# A minibinder on the helical face of a DNA starvation protection protein

A tryptophan, with its broad aromatic ring, marked one end of the site on this target, a DNA starvation/stationary phase protection protein from Alphaproteobacteria. From there the site ran along a helical surface of mixed charged, polar and aliphatic side chains, faced by helices 1 and 4 of a 94-residue minibinder. All structures and binding effects described here were computed, not measured.

Target sequence: MPHNNQDIVVQQLNNILANTYSLYFKTHSYHWNVEGMHFHTLHTMFEQHYTEMWAAIDEIAERIRALGAYAPLNHAKMVKTSQIEQDDTVPNAKDMIANLVTGHQTLINSLNQALTVAQQNHDEVTSDVCLARLQIHEKTLWMLNSLNK

Starting binder: SEDEEEIEKKRKRLIAEAELLEIQARNLKLSSNPGIKRLAEMAERVQAGELSISEFQAAAKELYAKSTRPVRKKRLATMVEVADAIAELERELQ

In silico complex, binder last:
């Protein structure tokens, strides 16, 4: 059984995994549904973003396993854990970008919380994972915000 | 002219890479590792005009080569890429 301090780090990893998976799906679904004048740019960019997040899901889950816990098995529970809202209708391209900005910011906030917990528990390996994810999501957020200029 | 448009595109690209360096430097400062914190401080000095990009580039590459932790090495590789892009653009704009 994991130690109590490892449990709190695993809880943070489960949270960022759920958010990453939700943001991955949102981005993948926008790749399917985007329309308009900038179709080719957005279609390609969303593919690059969801592909990167797809790989990240595995990296986060493997860190959970390395800490001695099982990774999540129940997709419906992951969706409920996530702080990232899903869509019931297809947004236009401008709203897709705005929703992704919000989603990446939400994930960045949860990564900063996870980083703080990992550092407080002297888990340098988990801290590195959080910092690497932050680096990527901060760049992605910058890219998305540049499209609004 | 076409040359003037290309130069302006490179200037805009350089500004964008400098913005990215600033964002990434803040990420590096969150690390508890002293070498990475020093690299973050160097990036800030580059943005302030107090340090050359070549000096930052060399420091990033040295720390990358010394790092043995895979996830940390990936983060440093990203910083090297940003440094390389800035150095190339500055050379092209001289």

Each step introduced one or more mutations into the parent sequence, the best binder up to that point, and was judged against it.

## Helix 1, from the target's L131 to W142

Step 1, N27L, was computed to be positive for binding. In the binder's helix 1, N27 had hydrogen-bonded to the backbone of the target's L131 and rested against Q135. Leucine gave up that bond but touched the target's L134, Q135 and E138, suggesting that this patch rewarded nonpolar coverage. Elsewhere, the binder's A16 gained a backbone hydrogen bond to the target's W142. Binder K74 paired with target E52 while nearing the like-charged R133, and binder R69 lost its salt bridge to target E124. The variant became the parent sequence.

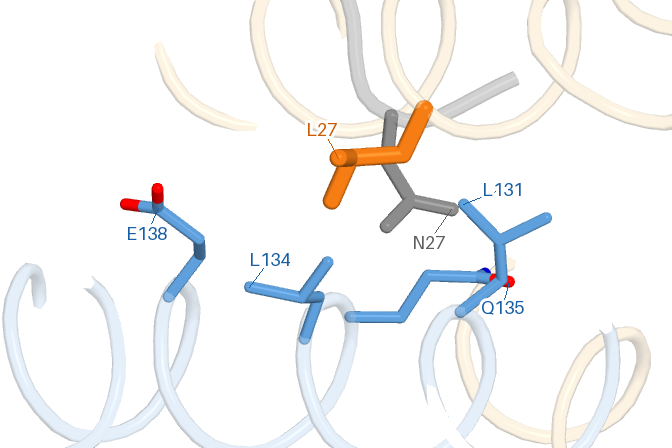
N27L beside the target's L131, L134, Q135 and E138, with the old side chain in gray, the new one in orange and target residues in blue. Only one of the repeated predictions is pictured each time, with dashes for its possible hydrogen bonds; a bond that most other predictions lack is treated as absent in the text.

In step 2, predicted affinity after E17R/L27M/K74V was greatly reduced. In the parent, binder E17 lay against the target's W142 and L27 covered the patch around L134, while K74 in helix 4 formed salt bridges with the target's E52 and E59. Valine could not supply that charge, but the variant had no reliable modelled pose, and no single mutation could be blamed.

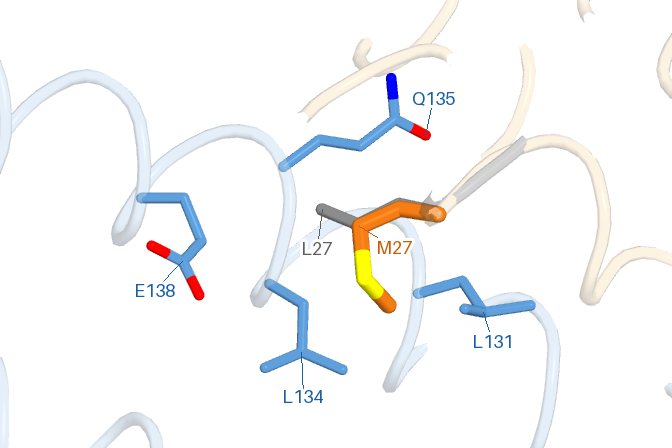
L27M, laid onto the earlier design's pose, with the target's L131, L134, Q135 and E138.

The predicted effect of R13E/A16V/L20I, step 3, was strongly unfavorable. Binder R13 had made no persistent contact, whereas A16 touched the target's W142 and L20 touched both K139 and W142. Valine and isoleucine branch close to the backbone and may have crowded the ring, although without a dependable pose this remained conjecture.

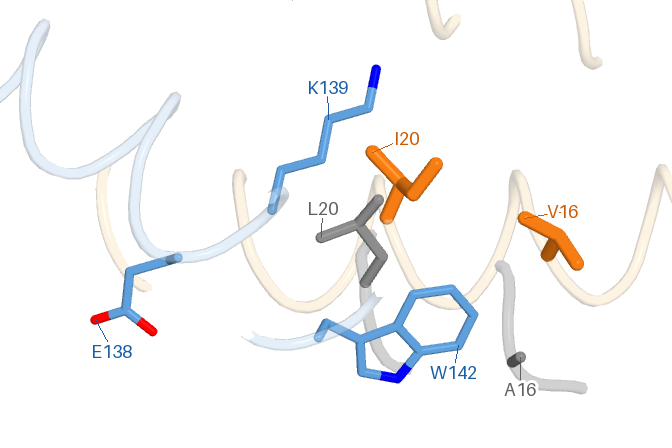
L20I and A16V near the target's E138, K139 and W142.

In step 4, modelled binding after A16G was on par with that of the parent sequence. Glycine lost the methyl contact with the target's W142 but retained the backbone hydrogen bond, so the methyl group apparently contributed little. The N27L design remained the parent.

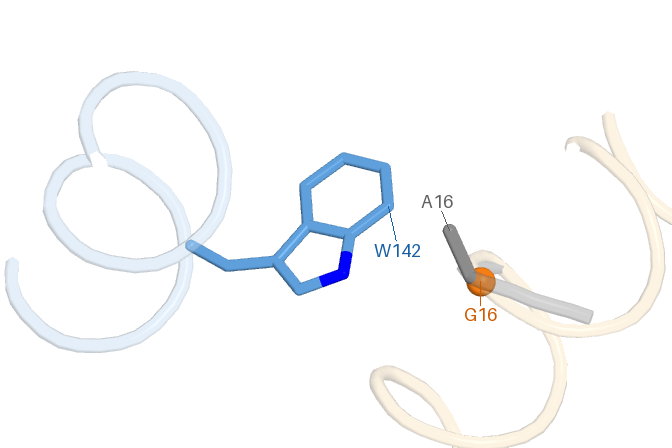
A16G next to the target's W142.

## The surface around the target's D128 and L131

Step 5, L20V/L28I/R75Y, was computed to be roughly flat for binding. Binder V20 still reached the target's K139 but no longer W142, and I28 lost a marginal contact with Q135. In helix 4, Y75 traded arginine's salt bridge with the target's D128 for a hydrogen bond, stayed against L131 and A132, and let go of Q135. Binder Q24 lost its hydrogen bonding to Q135, and A16 its bond to W142. New contacts from binder E19 to W142 and from R26 to the target's E138 may have compensated. The mutations were not kept.

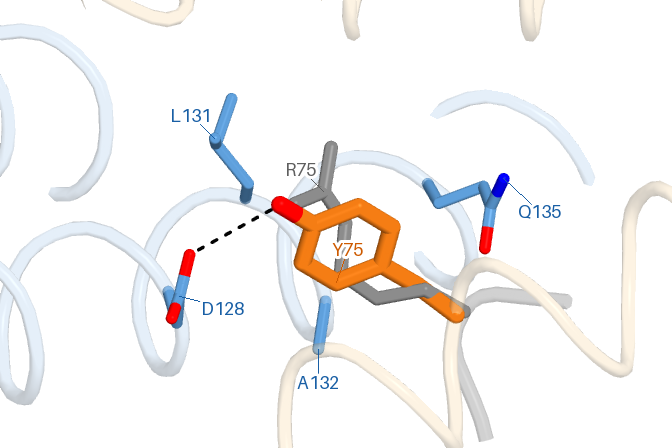
R75Y with the target's D128, L131, A132 and Q135.

Predicted affinity after L30R, step 6, was essentially unchanged. At the end of the binder's helix 1, arginine preserved the backbone hydrogen bond to the target's Q119 and exchanged packing against L131 for a hydrogen bond to N112. The exchange appeared to be an even one, and the parent stayed as it was.

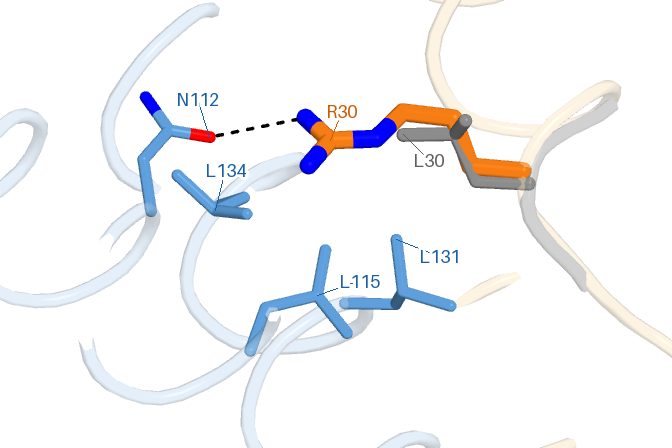
L30R among the target's N112, L115, L131 and L134.

In step 7, L27F/L28K/R72E had a strongly unfavorable predicted effect. Binder L28 had only grazed the target's Q135, but R72 had formed a salt bridge with D128, which glutamate would be expected to repel. Phenylalanine may also have been too bulky for the patch around the target's L134. No credible pose emerged to distinguish these explanations.

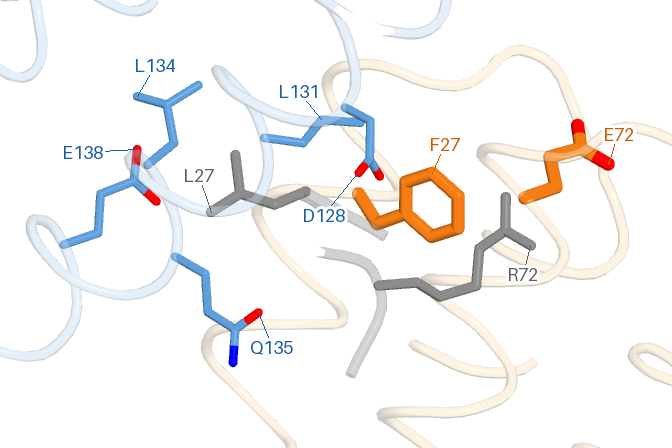
L27F and R72E with the target's D128, L131, L134, Q135 and E138.

Modelled binding after R75Q, step 8, was about level with the parent's. Glutamine kept contact with the target's A132 and Q135, including the backbone hydrogen bond to Q135. It lost the D128 salt bridge, the L131 contact and the side-chain bond to Q135. Binder L28 settled against Q135, while L30 left L131. A positive charge at binder position 75 thus seemed dispensable, but the mutation was not carried forward.

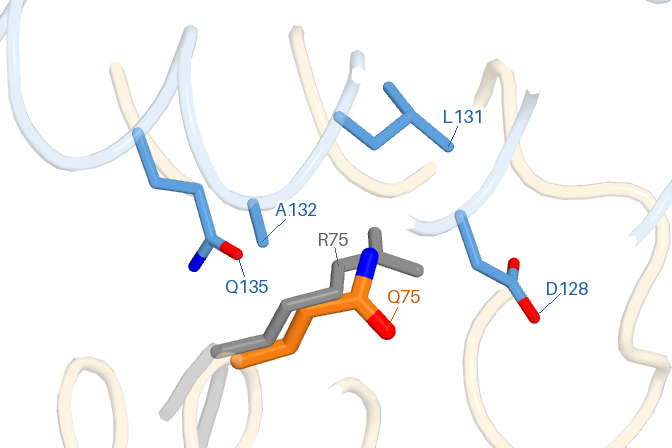
R75Q facing the target's D128, L131, A132 and Q135.

Step 9, S31Y, was computed to be sharply negative for binding. Binder S31, in the loop after helix 1, had only brushed the target's D128 and L131, yet tyrosine alone left the complex without a reliable pose. A plausible reading was that the serine sat in a gap too narrow for an aromatic ring.

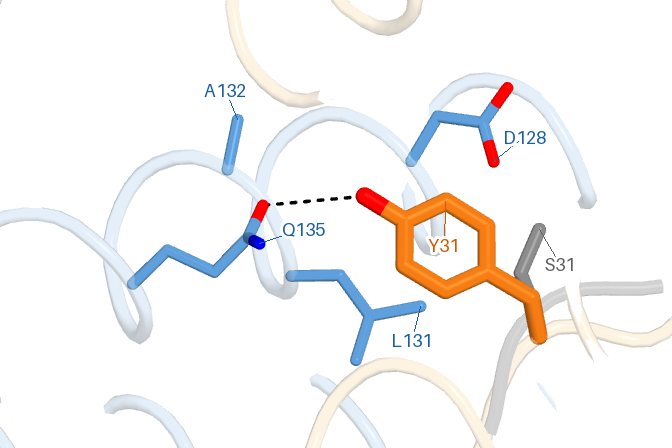
S31Y near the target's D128, L131, A132 and Q135.

In step 10, predicted affinity after L20Q/L27M/S31A fell steeply. Glutamine put a polar amide where the binder's leucine had met the target's K139 and W142, methionine offered a more flexible chain to the L134 patch, and alanine removed the loop serine's hydroxyl. The complex could not be modelled with confidence. L27M had also featured in step 2, but was never tested alone.

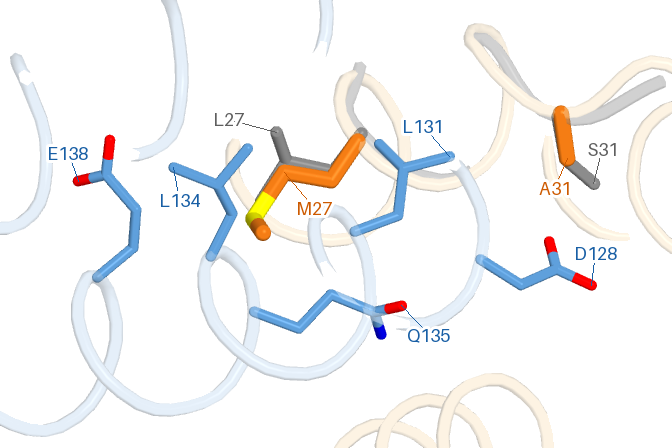
L27M and S31A, laid onto the earlier design's pose, with the target's D128, L131, L134, Q135 and E138.

The predicted effect of E17Q/L30V/V71L, step 11, was also heavily unfavorable. In the parent, binder E17 touched the target's W142, L30 touched L131, and V71 in helix 4 sat against D128 and V129. A shorter side chain at 30 or a longer one at 71 could have spoiled the fit, but there was no trustworthy pose to show it. The parent still carried only N27L.

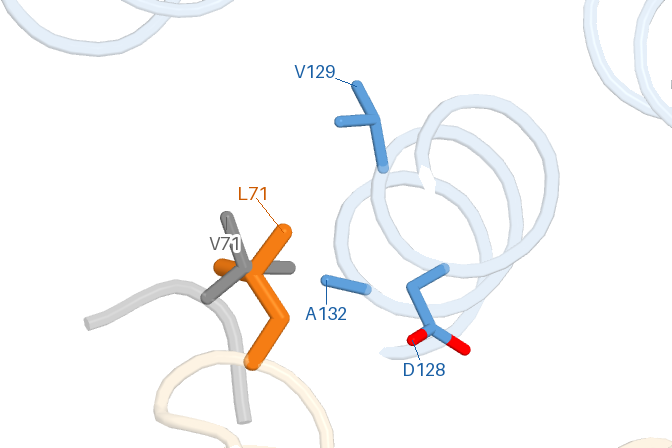
V71L beside the target's D128, V129 and A132.

## The flanks of the target's Q135

In step 12, modelled binding after L27I/L30R/T78V was better than that of the parent sequence. Binder I27 covered the target's L134, Q135 and E138, as leucine had. R30 left L131, hydrogen-bonded to N112 and lay against L115, keeping its backbone bond to Q119. In helix 4, V78, like the threonine before it, only skimmed the target's Q135 and I136. L30R alone had been neutral, so the gain presumably involved the other mutations or the combination, and the contacts did not settle which. All three entered the parent sequence.

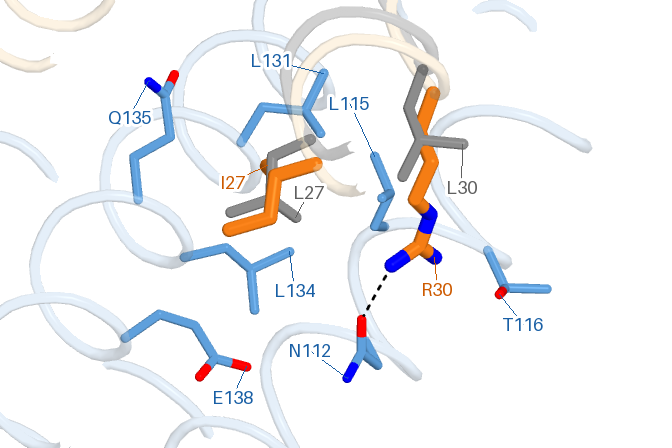
L30R and L27I with the target's N112, L115, T116, L131, L134, Q135 and E138.

Step 13, E17Q/I27N/S32W, was computed to be strongly negative for binding. Binder N27 recovered its hydrogen bond to the backbone of the target's L131 but abandoned L134 and E138, a probable cost in light of step 1. Q17 scarcely reached the target's W142, and W32 in the loop replaced serine's hydrogen bond to E124 with packing against Q119. Other contacts shifted in both directions, and the loss could not be apportioned.

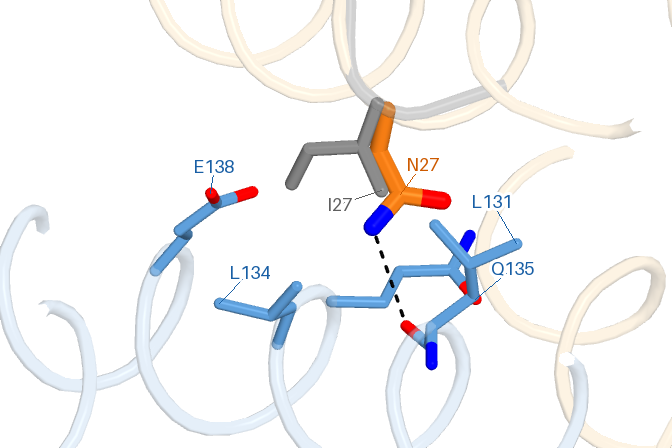
I27N against the target's L131, L134, Q135 and E138.

Predicted affinity after A16G/E17I/V78L, step 14, was improved. Binder G16 kept its backbone bond to the target's W142, and I17 presented a hydrocarbon side chain to the ring in place of an acidic one. L78, longer than valine, now packed against the target's Q135 and K139. Since A16G had been neutral in an earlier parent, added nonpolar contact at 17, 78 or both was the likelier source of the gain. This variant became the parent sequence.

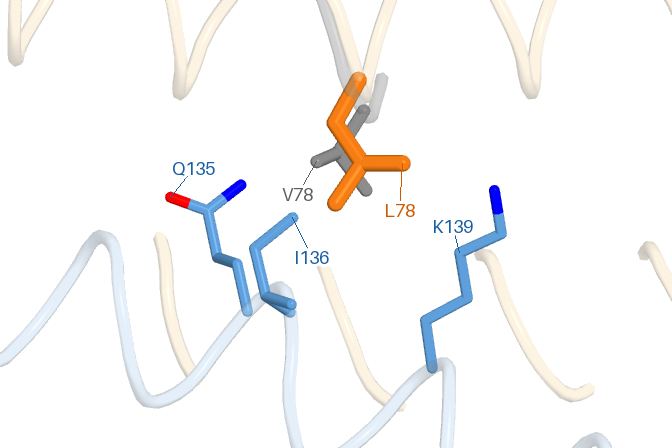
V78L with the target's Q135, I136 and K139.

## Polar contacts at the target's Q135 and D128

In step 15, the predicted effect of Q24N/R75E/M79Q was strongly unfavorable. Binder Q24 had hydrogen-bonded to the backbone and side chain of the target's Q135, which the shorter asparagine hardly reached. E75 placed a negative charge beside the target's D128, where arginine had formed a salt bridge. Either change could have been costly, and new hydrogen bonds from binder Q79 to Q135 and from R30 to the target's T116 evidently did not compensate.

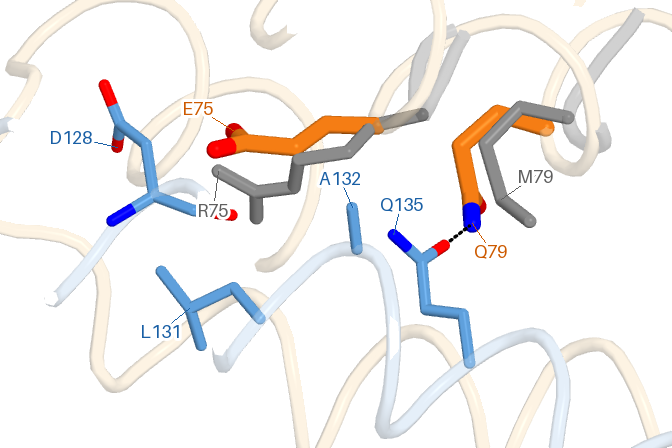
R75E and M79Q with the target's D128, L131, A132 and Q135.

Modelled binding after R69K/R72H/R75N, step 16, was comparable to the parent's. The binder's arginines gave up their salt bridges to the target's D128 and, for R72, to E124. K69 made no lasting contact, but H72 hydrogen-bonded to D128, and N75 bonded to the backbone of D128 and A132 while still holding Q135. Neutral hydrogen bonds apparently could stand in for the charge pairs, even as binder K74 lost its bridge to target E52. The parent was retained.

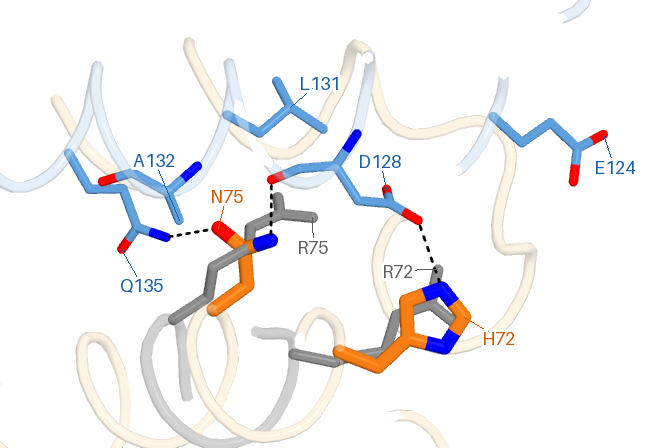
R75N and R72H with the target's E124, D128, L131, A132 and Q135.

Step 17, Q24T, was computed to be sharply negative for binding. Threonine still touched the target's Q135 but made no hydrogen bond to it, and binder L78 lost contact with the target's K139. As with asparagine, the side chain was probably too short. The missing bonds may not have been the whole explanation, because Q24 had lost them in step 5 at no net cost.

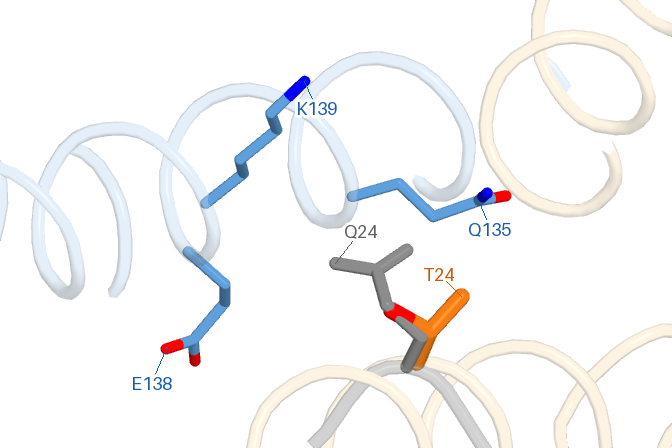
Q24T near the target's Q135, E138 and K139.

## The interface as a whole

The best design came from step 14 and differed from the start by A16G/E17I/N27I/L30R/T78L. It had a confidently modelled interface and was predicted to bind far better than the starting binder.

Final binder: SEDEEEIEKKRKRLIGIAELLEIQARILKRSSNPGIKRLAEMAERVQAGELSISEFQAAAKELYAKSTRPVRKKRLALMVEVADAIAELERELQ

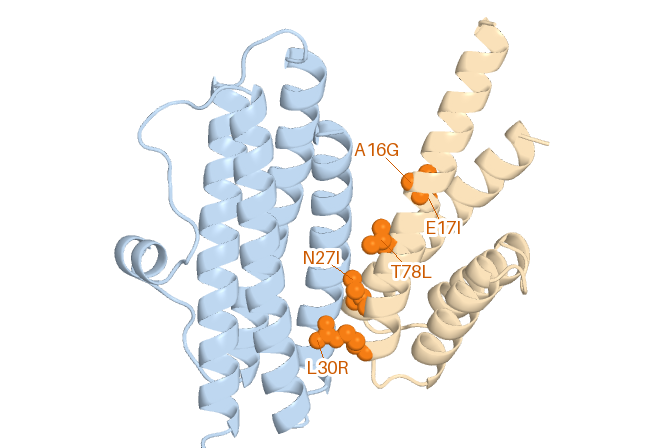
The whole final complex, with the target in pale blue, the binder in pale orange and the side chains that differ from the start as orange spheres.

The predictions favored glutamine at binder position 24, reaching the target's Q135, and leucine or isoleucine at 27, covering L134, Q135 and E138. Single mutations gave the clearest support for these two positions. Evidence from combinations favored aliphatic side chains at 17, 20 and 78, around the target's W142 and K139. Alanine or glycine served at 16, and leucine or arginine at 30.

Facing the target's acidic D128, binder positions 72 and 75 accepted arginine or neutral hydrogen-bonding residues, and the best design kept K74 paired with the target's E52 and E59. The predictions argued against shortening Q24 or placing a bulky ring at 31. Less certainly, since these were only tested alongside other mutations, they also disfavored methionine or phenylalanine at 27 and glutamate at 72 or 75.